# Tuning a minibinder against a flavin reductase family protein

The target was a flavin reductase family protein from Bacteroidota: MKEINPLELKLNIFDEIGKKGFLLASGNATNHNSMTVGWASIGYLWRKPMMFVYVRPQRYTYEFMEKNEYFSVNFFHEKYNDVLQLFGTKSGRDIDKMHPQKISPKFFENKVIFYNEAEMVFICRKVYIEDLKPENFFDKTFLKNYPLHDFHRIYYGEIETIFEP

The starting design was a minibinder of 86 residues: GVSEERREIIEEVLERLFEEAEDEDGGDEAEYYVNFGEETMYLFLSAVKEEFEENGLEFTEDDLALYEELFEEMFEEFIENYNRRR

Structure prediction before any mutation:
Amino acid sequence: MKEINPLELKLNIFDEIGKKGFLLASGNATNHNSMTVGWASIGYLWRKPMMFVYVRPQRYTYEFMEKNEYFSVNFFHEKYNDVLQLFGTKSGRDIDKMHPQKISPKFFENKVIFYNEAEMVFICRKVYIEDLKPENFFDKTFLKNYPLHDFHRIYYGEIETIFEP
Amino acid sequence: GVSEERREIIEEVLERLFEEAEDEDGGDEAEYYVNFGEETMYLFLSAVKEEFEENGLEFTEDDLALYEELFEEMFEEFIENYNRRR
Repeated sequence: MKEINPLELKLNIFDEIGKKGFLLASGNATNHNSMTVGWASIGYLWRKPMMFVYVRPQRYTYEFMEKNEYFSVNFFHEKYNDVLQLFGTKSGRDIDKMHPQKISPKFFENKVIFYNEAEMVFICRKVYIEDLKPENFFDKTFLKNYPLHDFHRIYYGEIETIFEP
Repeated sequence: GVSEERREIIEEVLERLFEEAEDEDGGDEAEYYVNFGEETMYLFLSAVKEEFEENGLEFTEDDLALYEELFEEMFEEFIENYNRRR
């Protein structure tokens, strides 16, 4: 395990998030779930490095994000794209995401699971939430993402640890 | 309960969208769709609902159920074709 100083982080977030995606995970060793996400933000707020993730209320992972103090963000080499396709297409309600093929859930310091095969892992503590509101969209074309009025909840995560497993 | 007209609208919209994603100039779109299947389902649903509105039809829960079924079937074929080309 190689811990990374946030100030020395080398990550092309537009490639890793917008093009490849990542696994958003929450829960412990005996009850956890994850899904593939292509939307996130990384920044600096309240003098802390922050990870912002967006989850629709109908996603199974939403239940885990609501219950748990921590979540992890797991970036993978493209040789794991078949796992990302599966986890971005099938819900943990319908397939067994607790015992996946090719990747290994591990429990980080009594906080949250992560995946041993990830290239980079962010351990995030949930500190605030906000819901996207339709009345706040200045560009109404983005409302086409919400045909069921299922606006994303934004989870504000303080990044506590970044590491390469 | 979904009429033939409504079914044809859903099928035509989905066929168009998947064909556009397979355009070689749109390879980035195809990669996004196969990696984010649930998000793709919502995005394509908006296009279907717009087509219903253009035809003067309200989109119902029965239409949604048929849409989800057709999307899943056509999306599985799309992924298979995408992965075969790699």

The site on the target included a patch formed by Gly21, Thr36, Val37 and Gly38, a helical stretch carrying Leu84, Gln85, Gly88 and Thr89, a positively charged loop bearing Arg56 and Arg59, and another loop holding Pro147, Leu148 and Asp150. The binder faced it with helices 2, 3 and 4 and the loop residue Phe36.

All structures here were computer models, and every binding outcome was predicted from them rather than measured. Each step applied substitutions to the running best, the most favorable binder up to that point.

Step 1. Glu31 to Asn with Leu45 to Phe was a large loss for predicted binding. Leu45, in helix 3, had rested against the target's Pro147 and Leu148, while Glu31, in helix 2, had only grazed the target's Lys19. The variant could not be placed reliably on the target, so its contacts were unknown. An aromatic ring may have fitted poorly where leucine sat, but the effects of the two substitutions could not be separated. The starting design remained the running best.

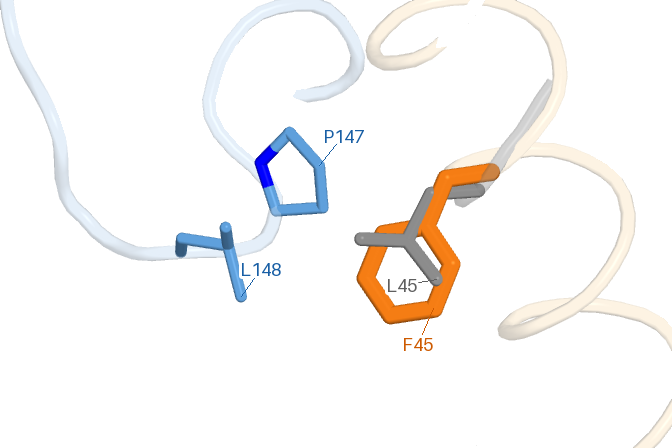
Leu45 to Phe beside the target's Pro147 and Leu148, with the old side chain in gray, the new one in orange and target residues in blue. The close-ups each come from a single predicted structure, whose polar contacts are dashed; a bond that most other predictions lack is treated as absent in the text.

Step 2. Asn35 to Met yielded a binder predicted to grip the target more firmly than the running best. In helix 2, the asparagine had merely brushed the target's Lys19, Thr36, Leu84, Gln85 and Gly88. Methionine settled against the target's Asn81, Leu84 and Gln85. Its longer, flexible, nonpolar side chain probably covered surface that the short amide could not, particularly around the leucine. This variant became the running best.

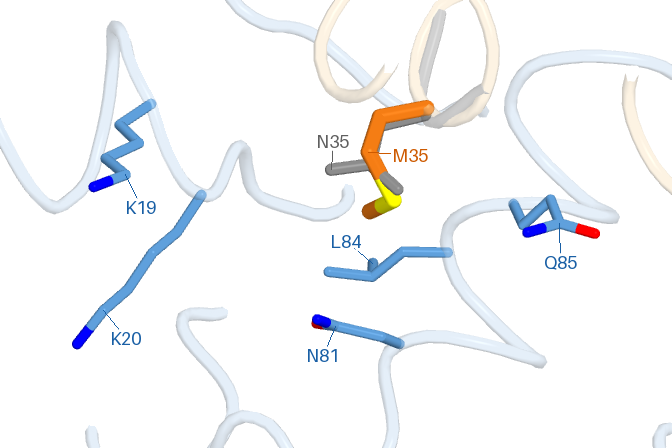
Asn35 to Met, with the target's Lys19, Lys20, Asn81, Leu84 and Gln85.

Step 3. In a word, the prediction for Val34 to Ala with Lys49 to Met was neutral. In helix 2, valine's packing against the target's Gln85 gave way to faint contact with Gln85 and Thr89. In helix 3, Lys49 had donated a hydrogen bond to the backbone of the target's Pro147, which methionine only skimmed. Neither original interaction seemed essential, and neither substitution was kept.

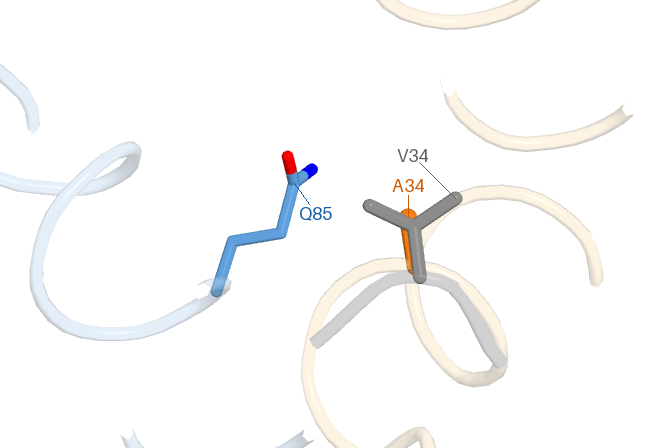
Val34 to Ala beside the target's Gln85.

Step 4. Glu38 to Met with Leu43 to Met, both in helix 3, was binding-neutral in the model. Met38 lost glutamate's salt bridge to the target's Arg59, but still lay against Arg59 and Thr89 and kept the backbone hydrogen bond to Gly88. Position 43 stayed at the fringe, near the target's Asn145, and the binder's Tyr42 stopped packing against the target's Pro147. The charge at position 38 appeared dispensable while its other contacts survived. The running best was unchanged.

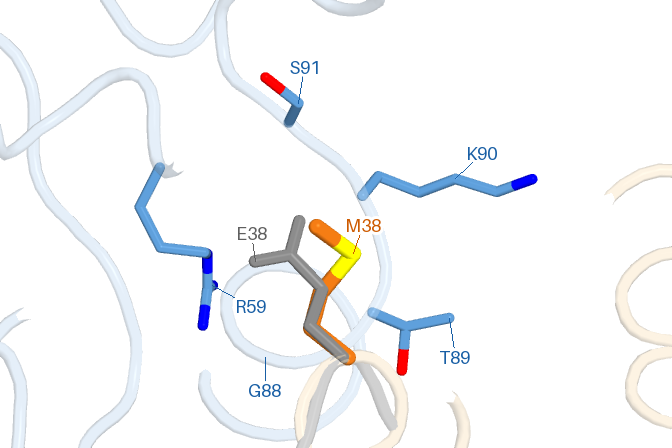
Glu38 to Met, with the target's Arg59, Gly88 and Thr89.

Step 5. Glu39 to Thr with Glu72 to Asn gave a binder expected to hold the target about as firmly as the running best. Glu39, in helix 3, had formed salt bridges with the target's Arg56 and Arg59, whereas threonine just grazed the target's Trp39. In helix 4, Asn72 made no lasting contact to replace the salt bridge to the target's Lys90. Such charge pairs may have contributed little overall, as often happens when water competes for them. Neither substitution was carried forward.

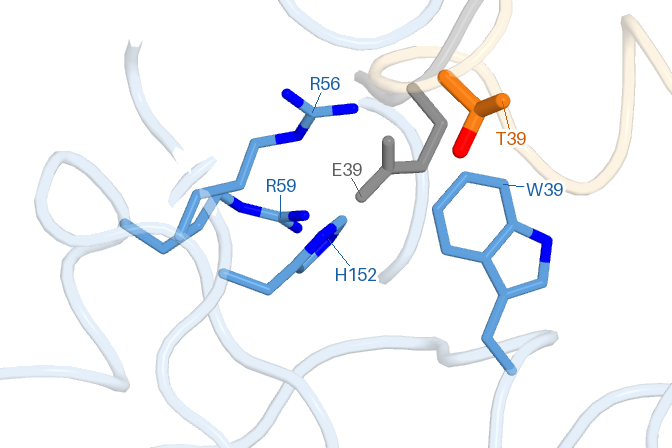
Glu39 to Thr, with the target's Trp39, Arg56, Arg59 and His152.

Step 6. The one-word verdict on Gly37 to Ala, as computed, was neutral. At the start of helix 3, alanine gained packing against the target's Thr89, but binder positions 37 and 38 lost their backbone hydrogen bonds to the target's Gly88. The binder's Glu39 exchanged its salt bridge to the target's Arg59 for contact with Trp39, and the binder's Tyr42 gained a hydrogen bond to the target's Asp150. Gains and losses apparently cancelled, and glycine stayed.

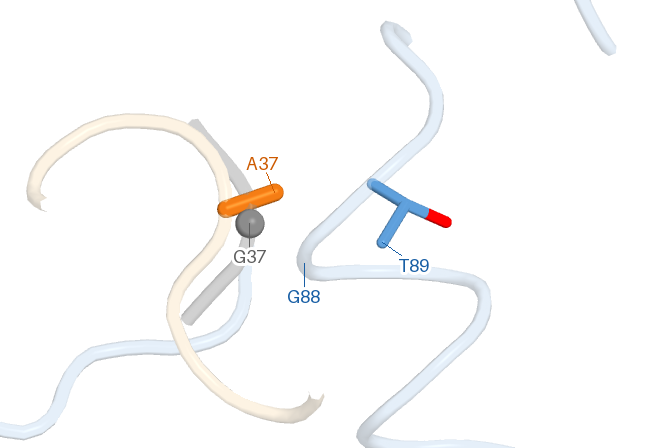
Gly37 to Ala beside the target's Gly88 and Thr89.

Step 7. Gly37 to Ala with Ile79 to Val was neutral for predicted binding. Alanine again met the target's Thr89 at the expense of backbone hydrogen bonding to Gly88. In helix 4, Ile79 had lightly touched the target's Gln85 and Thr89, and the smaller valine reached only Gln85. Trimming so marginal a contact seemed to cost little. The running best stood.

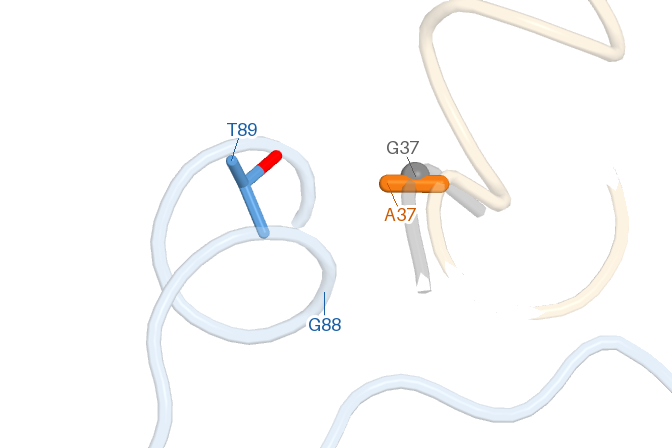
Gly37 to Ala in the step 7 variant, with the target's Gly88 and Thr89.

Step 8. Phe36 to Ile with Tyr42 to Asn produced a binder predicted to grip far less firmly than the running best. Ile36 still lay on the target's Thr36, Val37 and Gly38 but no longer reached Gly21. Tyr42, in helix 3, had packed against the target's Arg56, Pro147 and Leu148 and hydrogen-bonded to Gln58; asparagine retained only the packing with Arg56 and Pro147. Flat rings cover glycine and proline surfaces well, so losing either ring, or both, could explain the drop. The variant was discarded.

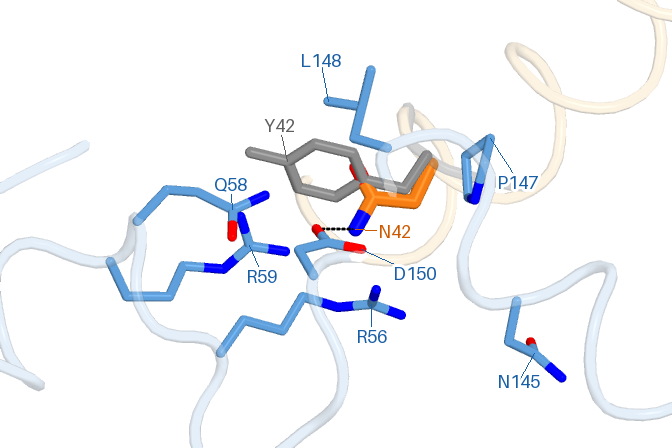
Tyr42 to Asn, with the target's Arg56, Gln58, Pro147 and Leu148.

Step 9. Summed up in a word, the modeled effect of Arg86 to Gln was neutral. This was the binder's last residue, and neither side chain held a lasting contact with the target. Elsewhere, the binder's Val34 gained a backbone hydrogen bond to the target's Thr89, while the binder's Glu72 lost its salt bridge to the target's Lys90. The terminus probably had little part in the interface, and arginine was retained.

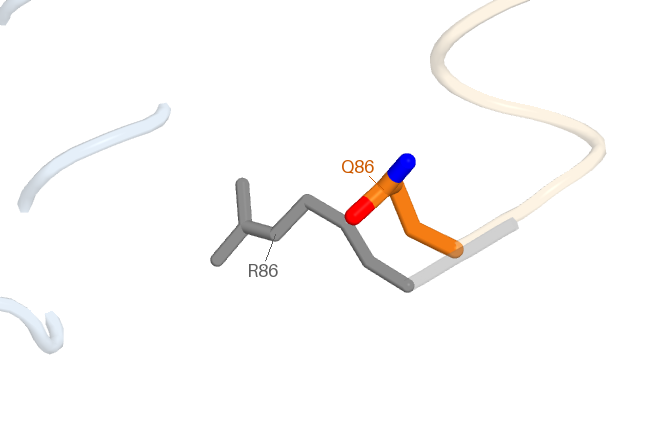
Arg86 to Gln, with no target residue near enough to be drawn.

Step 10. Val34 to Asp was a large loss for computed binding. Valine's packing against the target's Gln85 dwindled to glancing contact with Gln85 and Thr89. Alanine had done the same in step 3 without evident harm, so the contacts did not explain the result. Aspartate may have placed a negative charge where it had no partner and limited access to water, or it may have unsettled helix 2. Valine stayed in the running best.

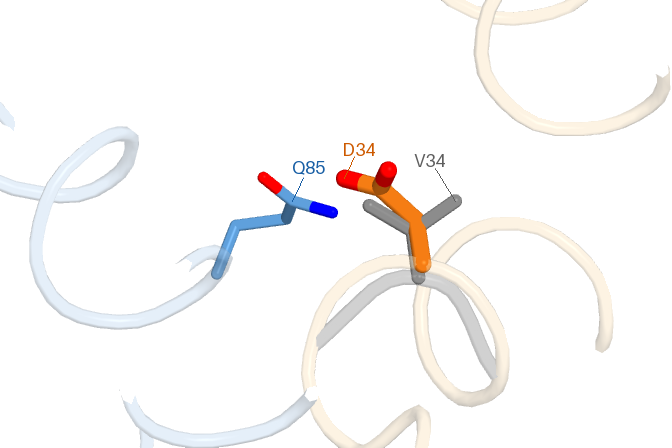
Val34 to Asp beside the target's Gln85.

Step 11. Ile79 to Pro yielded a binder expected to hold the target much less firmly than the running best. Isoleucine had only skimmed the target's Gln85 and Thr89, and no dependable bound arrangement emerged for the proline variant. Since valine had been tolerated here, the likely cause was structural: proline lacks the backbone hydrogen that a helix needs and could have kinked helix 4. The substitution was dropped.

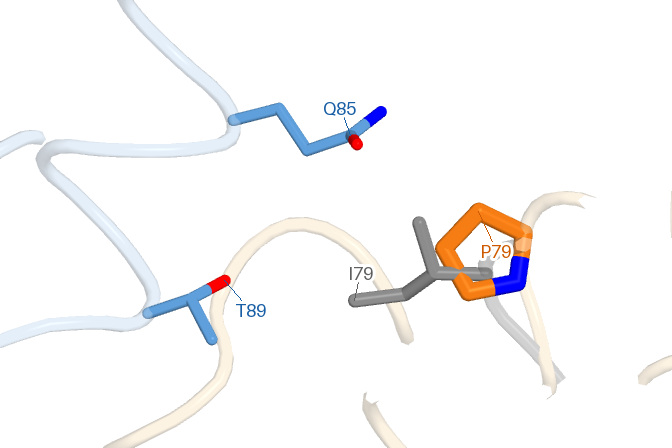
Ile79 to Pro, overlaid on the earlier design's pose, with the target's Gln85 and Thr89.

Step 12. In brief, the prediction for Leu45 to Tyr with Asn83 to Gln was much worse. Tyrosine still lay against the target's Pro147 and Leu148, while Gln83, in helix 4, lost asparagine's hydrogen bond to the target's Gln85. Contacts along helix 3 shifted: the binder's Leu43 met the target's Asn145, and the target's Pro147 gained the binder's Ser46 as a partner but lost Tyr42. Together with step 1, this suggested that a ring at position 45 disturbed the fit, although neither step isolated it. The running best was unchanged.

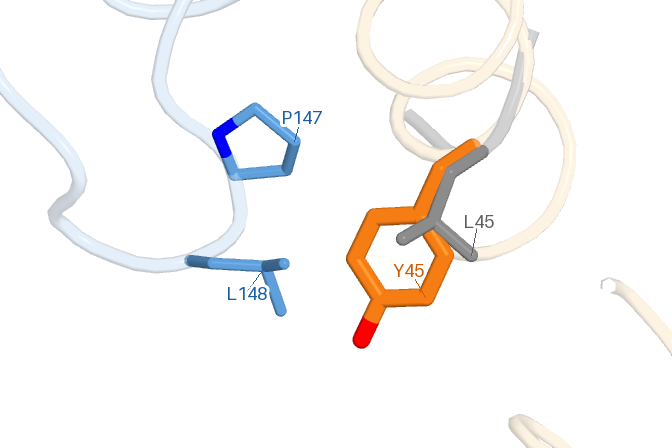
Leu45 to Tyr beside the target's Pro147 and Leu148.

Step 13. Glu39 to Tyr with Glu50 to Lys was a heavy loss for predicted binding. Tyr39 leaned on the target's Trp39 instead of pairing with Arg56 and Arg59. Farther along helix 3, Lys50 lost glutamate's salt bridge to the target's Lys144, and the binder's Ser46 gained packing against the target's Pro147. Removing the charge at position 39 had been tolerated in step 5, so tyrosine's bulk or repulsion between the lysines seemed more likely causes. Neither substitution was kept.

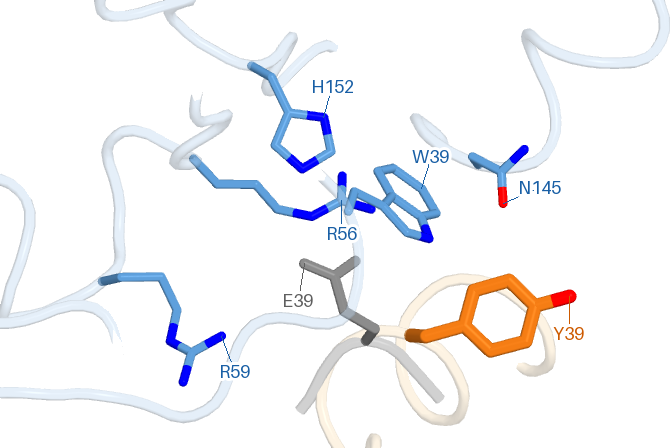
Glu39 to Tyr, with the target's Trp39, Arg56, Arg59 and His152.

Step 14. Phe36 to Trp with Tyr42 to Ala gave a binder whose modeled grip was far weaker than that of the running best. Tryptophan kept phenylalanine's contacts and added the target's Lys20, and the binder's Glu39 gained contact with the target's Trp39. Ala42, however, held only the target's Pro147, giving up Arg56, Gln58 and Leu148. As in step 8, losing the ring at position 42 was a plausible cause, though tryptophan may also have fitted poorly. The variant was set aside.

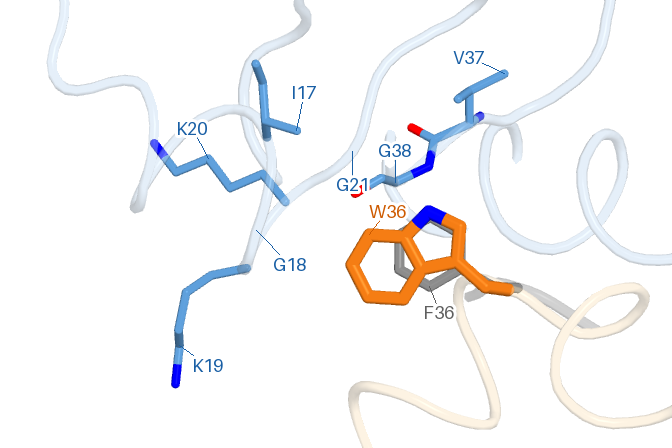
Phe36 to Trp, with the target's Lys20, Gly21, Val37 and Gly38.

Step 15. The word for Glu38 to Trp with Asn83 to His, going by the prediction, was neutral. Trp38 preserved the packing against the target's Arg59 and Thr89 and the backbone hydrogen bond to Gly88, although binder positions 38 and 39 no longer formed salt bridges with the target's Arg59. His83 maintained the hydrogen bond to the target's Gln85. Position 38 apparently had room for bulk, with no evident benefit. The running best stood.

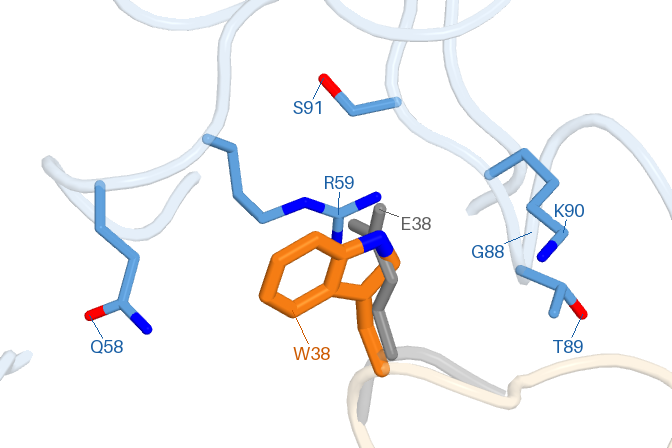
Glu38 to Trp, with the target's Gln58, Arg59, Gly88 and Thr89.

Step 16. Glu38 to Asp with Tyr42 to His was a gain for predicted binding. The shorter Asp38 gave up contact with the target's Gly88 and Thr89 but formed salt bridges with Arg56 as well as Arg59. His42 let go of the target's Gln58 and Leu148, hydrogen-bonded to Arg56 and Asp150, and packed against those residues and Pro147. The binder's Glu39 traded its salt bridge to the target's Arg59 for packing against Trp39 and a hydrogen bond to His152. Histidine can both donate and accept hydrogen bonds, which probably suited a spot between an arginine and an aspartate, but neither substitution could be credited alone. Both entered the running best.

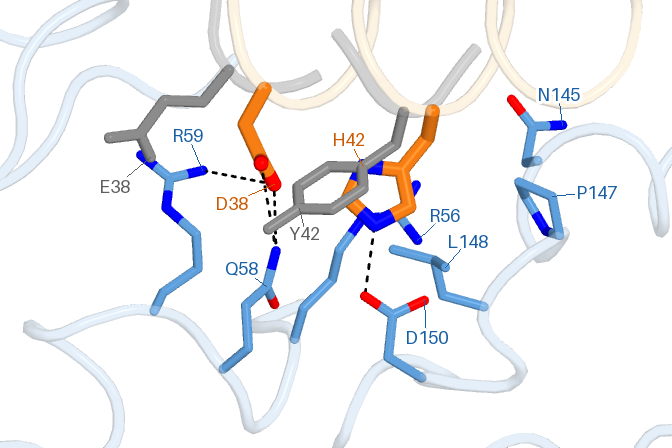
Tyr42 to His and Glu38 to Asp, with the target's Arg56, Gln58, Arg59, Pro147 and Asp150.

Step 17. Asp28 to Glu with Val34 to Ser, both in helix 2, yielded a binder predicted to grip more firmly than the running best. Glu28 lost aspartate's salt bridge to the target's Lys19 and found no lasting partner. Ser34 replaced valine's packing against the target's Gln85 with light contact to Gln85 and Thr89. These contacts did not explain the gain. Glutamate favors helices more than aspartate does and may have steadied helix 2, but that was not tested separately. Both substitutions were kept.

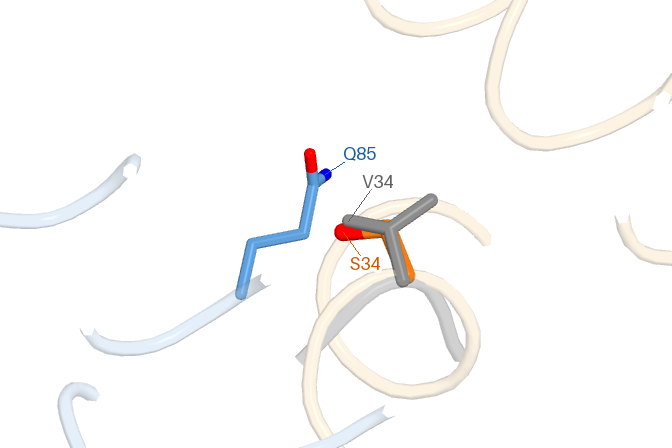
Val34 to Ser beside the target's Gln85.

The best design overall came from step 17 and was predicted to bind far better than the start. It carried Asp28 to Glu, Val34 to Ser, Asn35 to Met, Glu38 to Asp and Tyr42 to His: GVSEERREIIEEVLERLFEEAEDEDGGEEAEYYSMFGDETMHLFLSAVKEEFEENGLEFTEDDLALYEELFEEMFEEFIENYNRRR

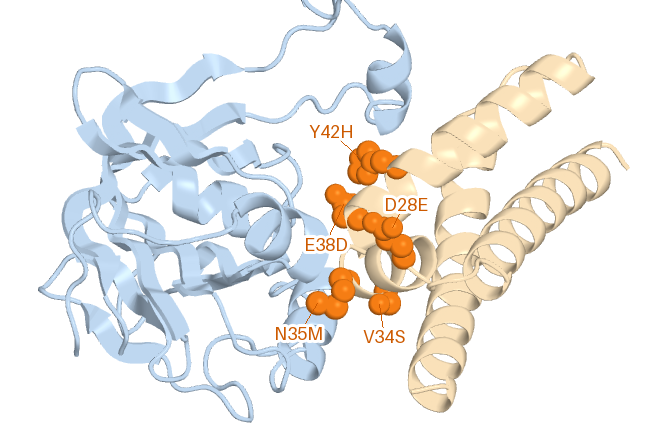
The final complex, with the target in pale blue, the binder in pale orange and the side chains that differ from the start as orange spheres.

For this target, the predictions favored a binder that combined nonpolar packing with a network of polar contacts. The packing came from Met35 against the target's Leu84 and Gln85, Phe36 over the target's Gly21 and Thr36 through Gly38, and Leu45 against the target's Pro147 and Leu148. The long nonpolar side chain at position 35 was the only gain traced to a single substitution. The favored polar arrangement paired a short acid at position 38, facing the target's Arg56 and Arg59, with a histidine at position 42, linking the target's Arg56 and Asp150. The binder's Gly37 supplied a backbone hydrogen bond to the target's Gly88, and position 34 accepted small, uncharged side chains. Salt bridges from binder positions 28, 39 and 72 appeared expendable.

The predictions argued most directly against aspartate at binder position 34 and proline at position 79. With less certainty, because the substitutions came in pairs, they also disfavored aromatic rings at position 45, replacing Phe36 while removing the ring at position 42, and combining tyrosine at position 39 with lysine at position 50, where glutamate had paired with the target's Lys144.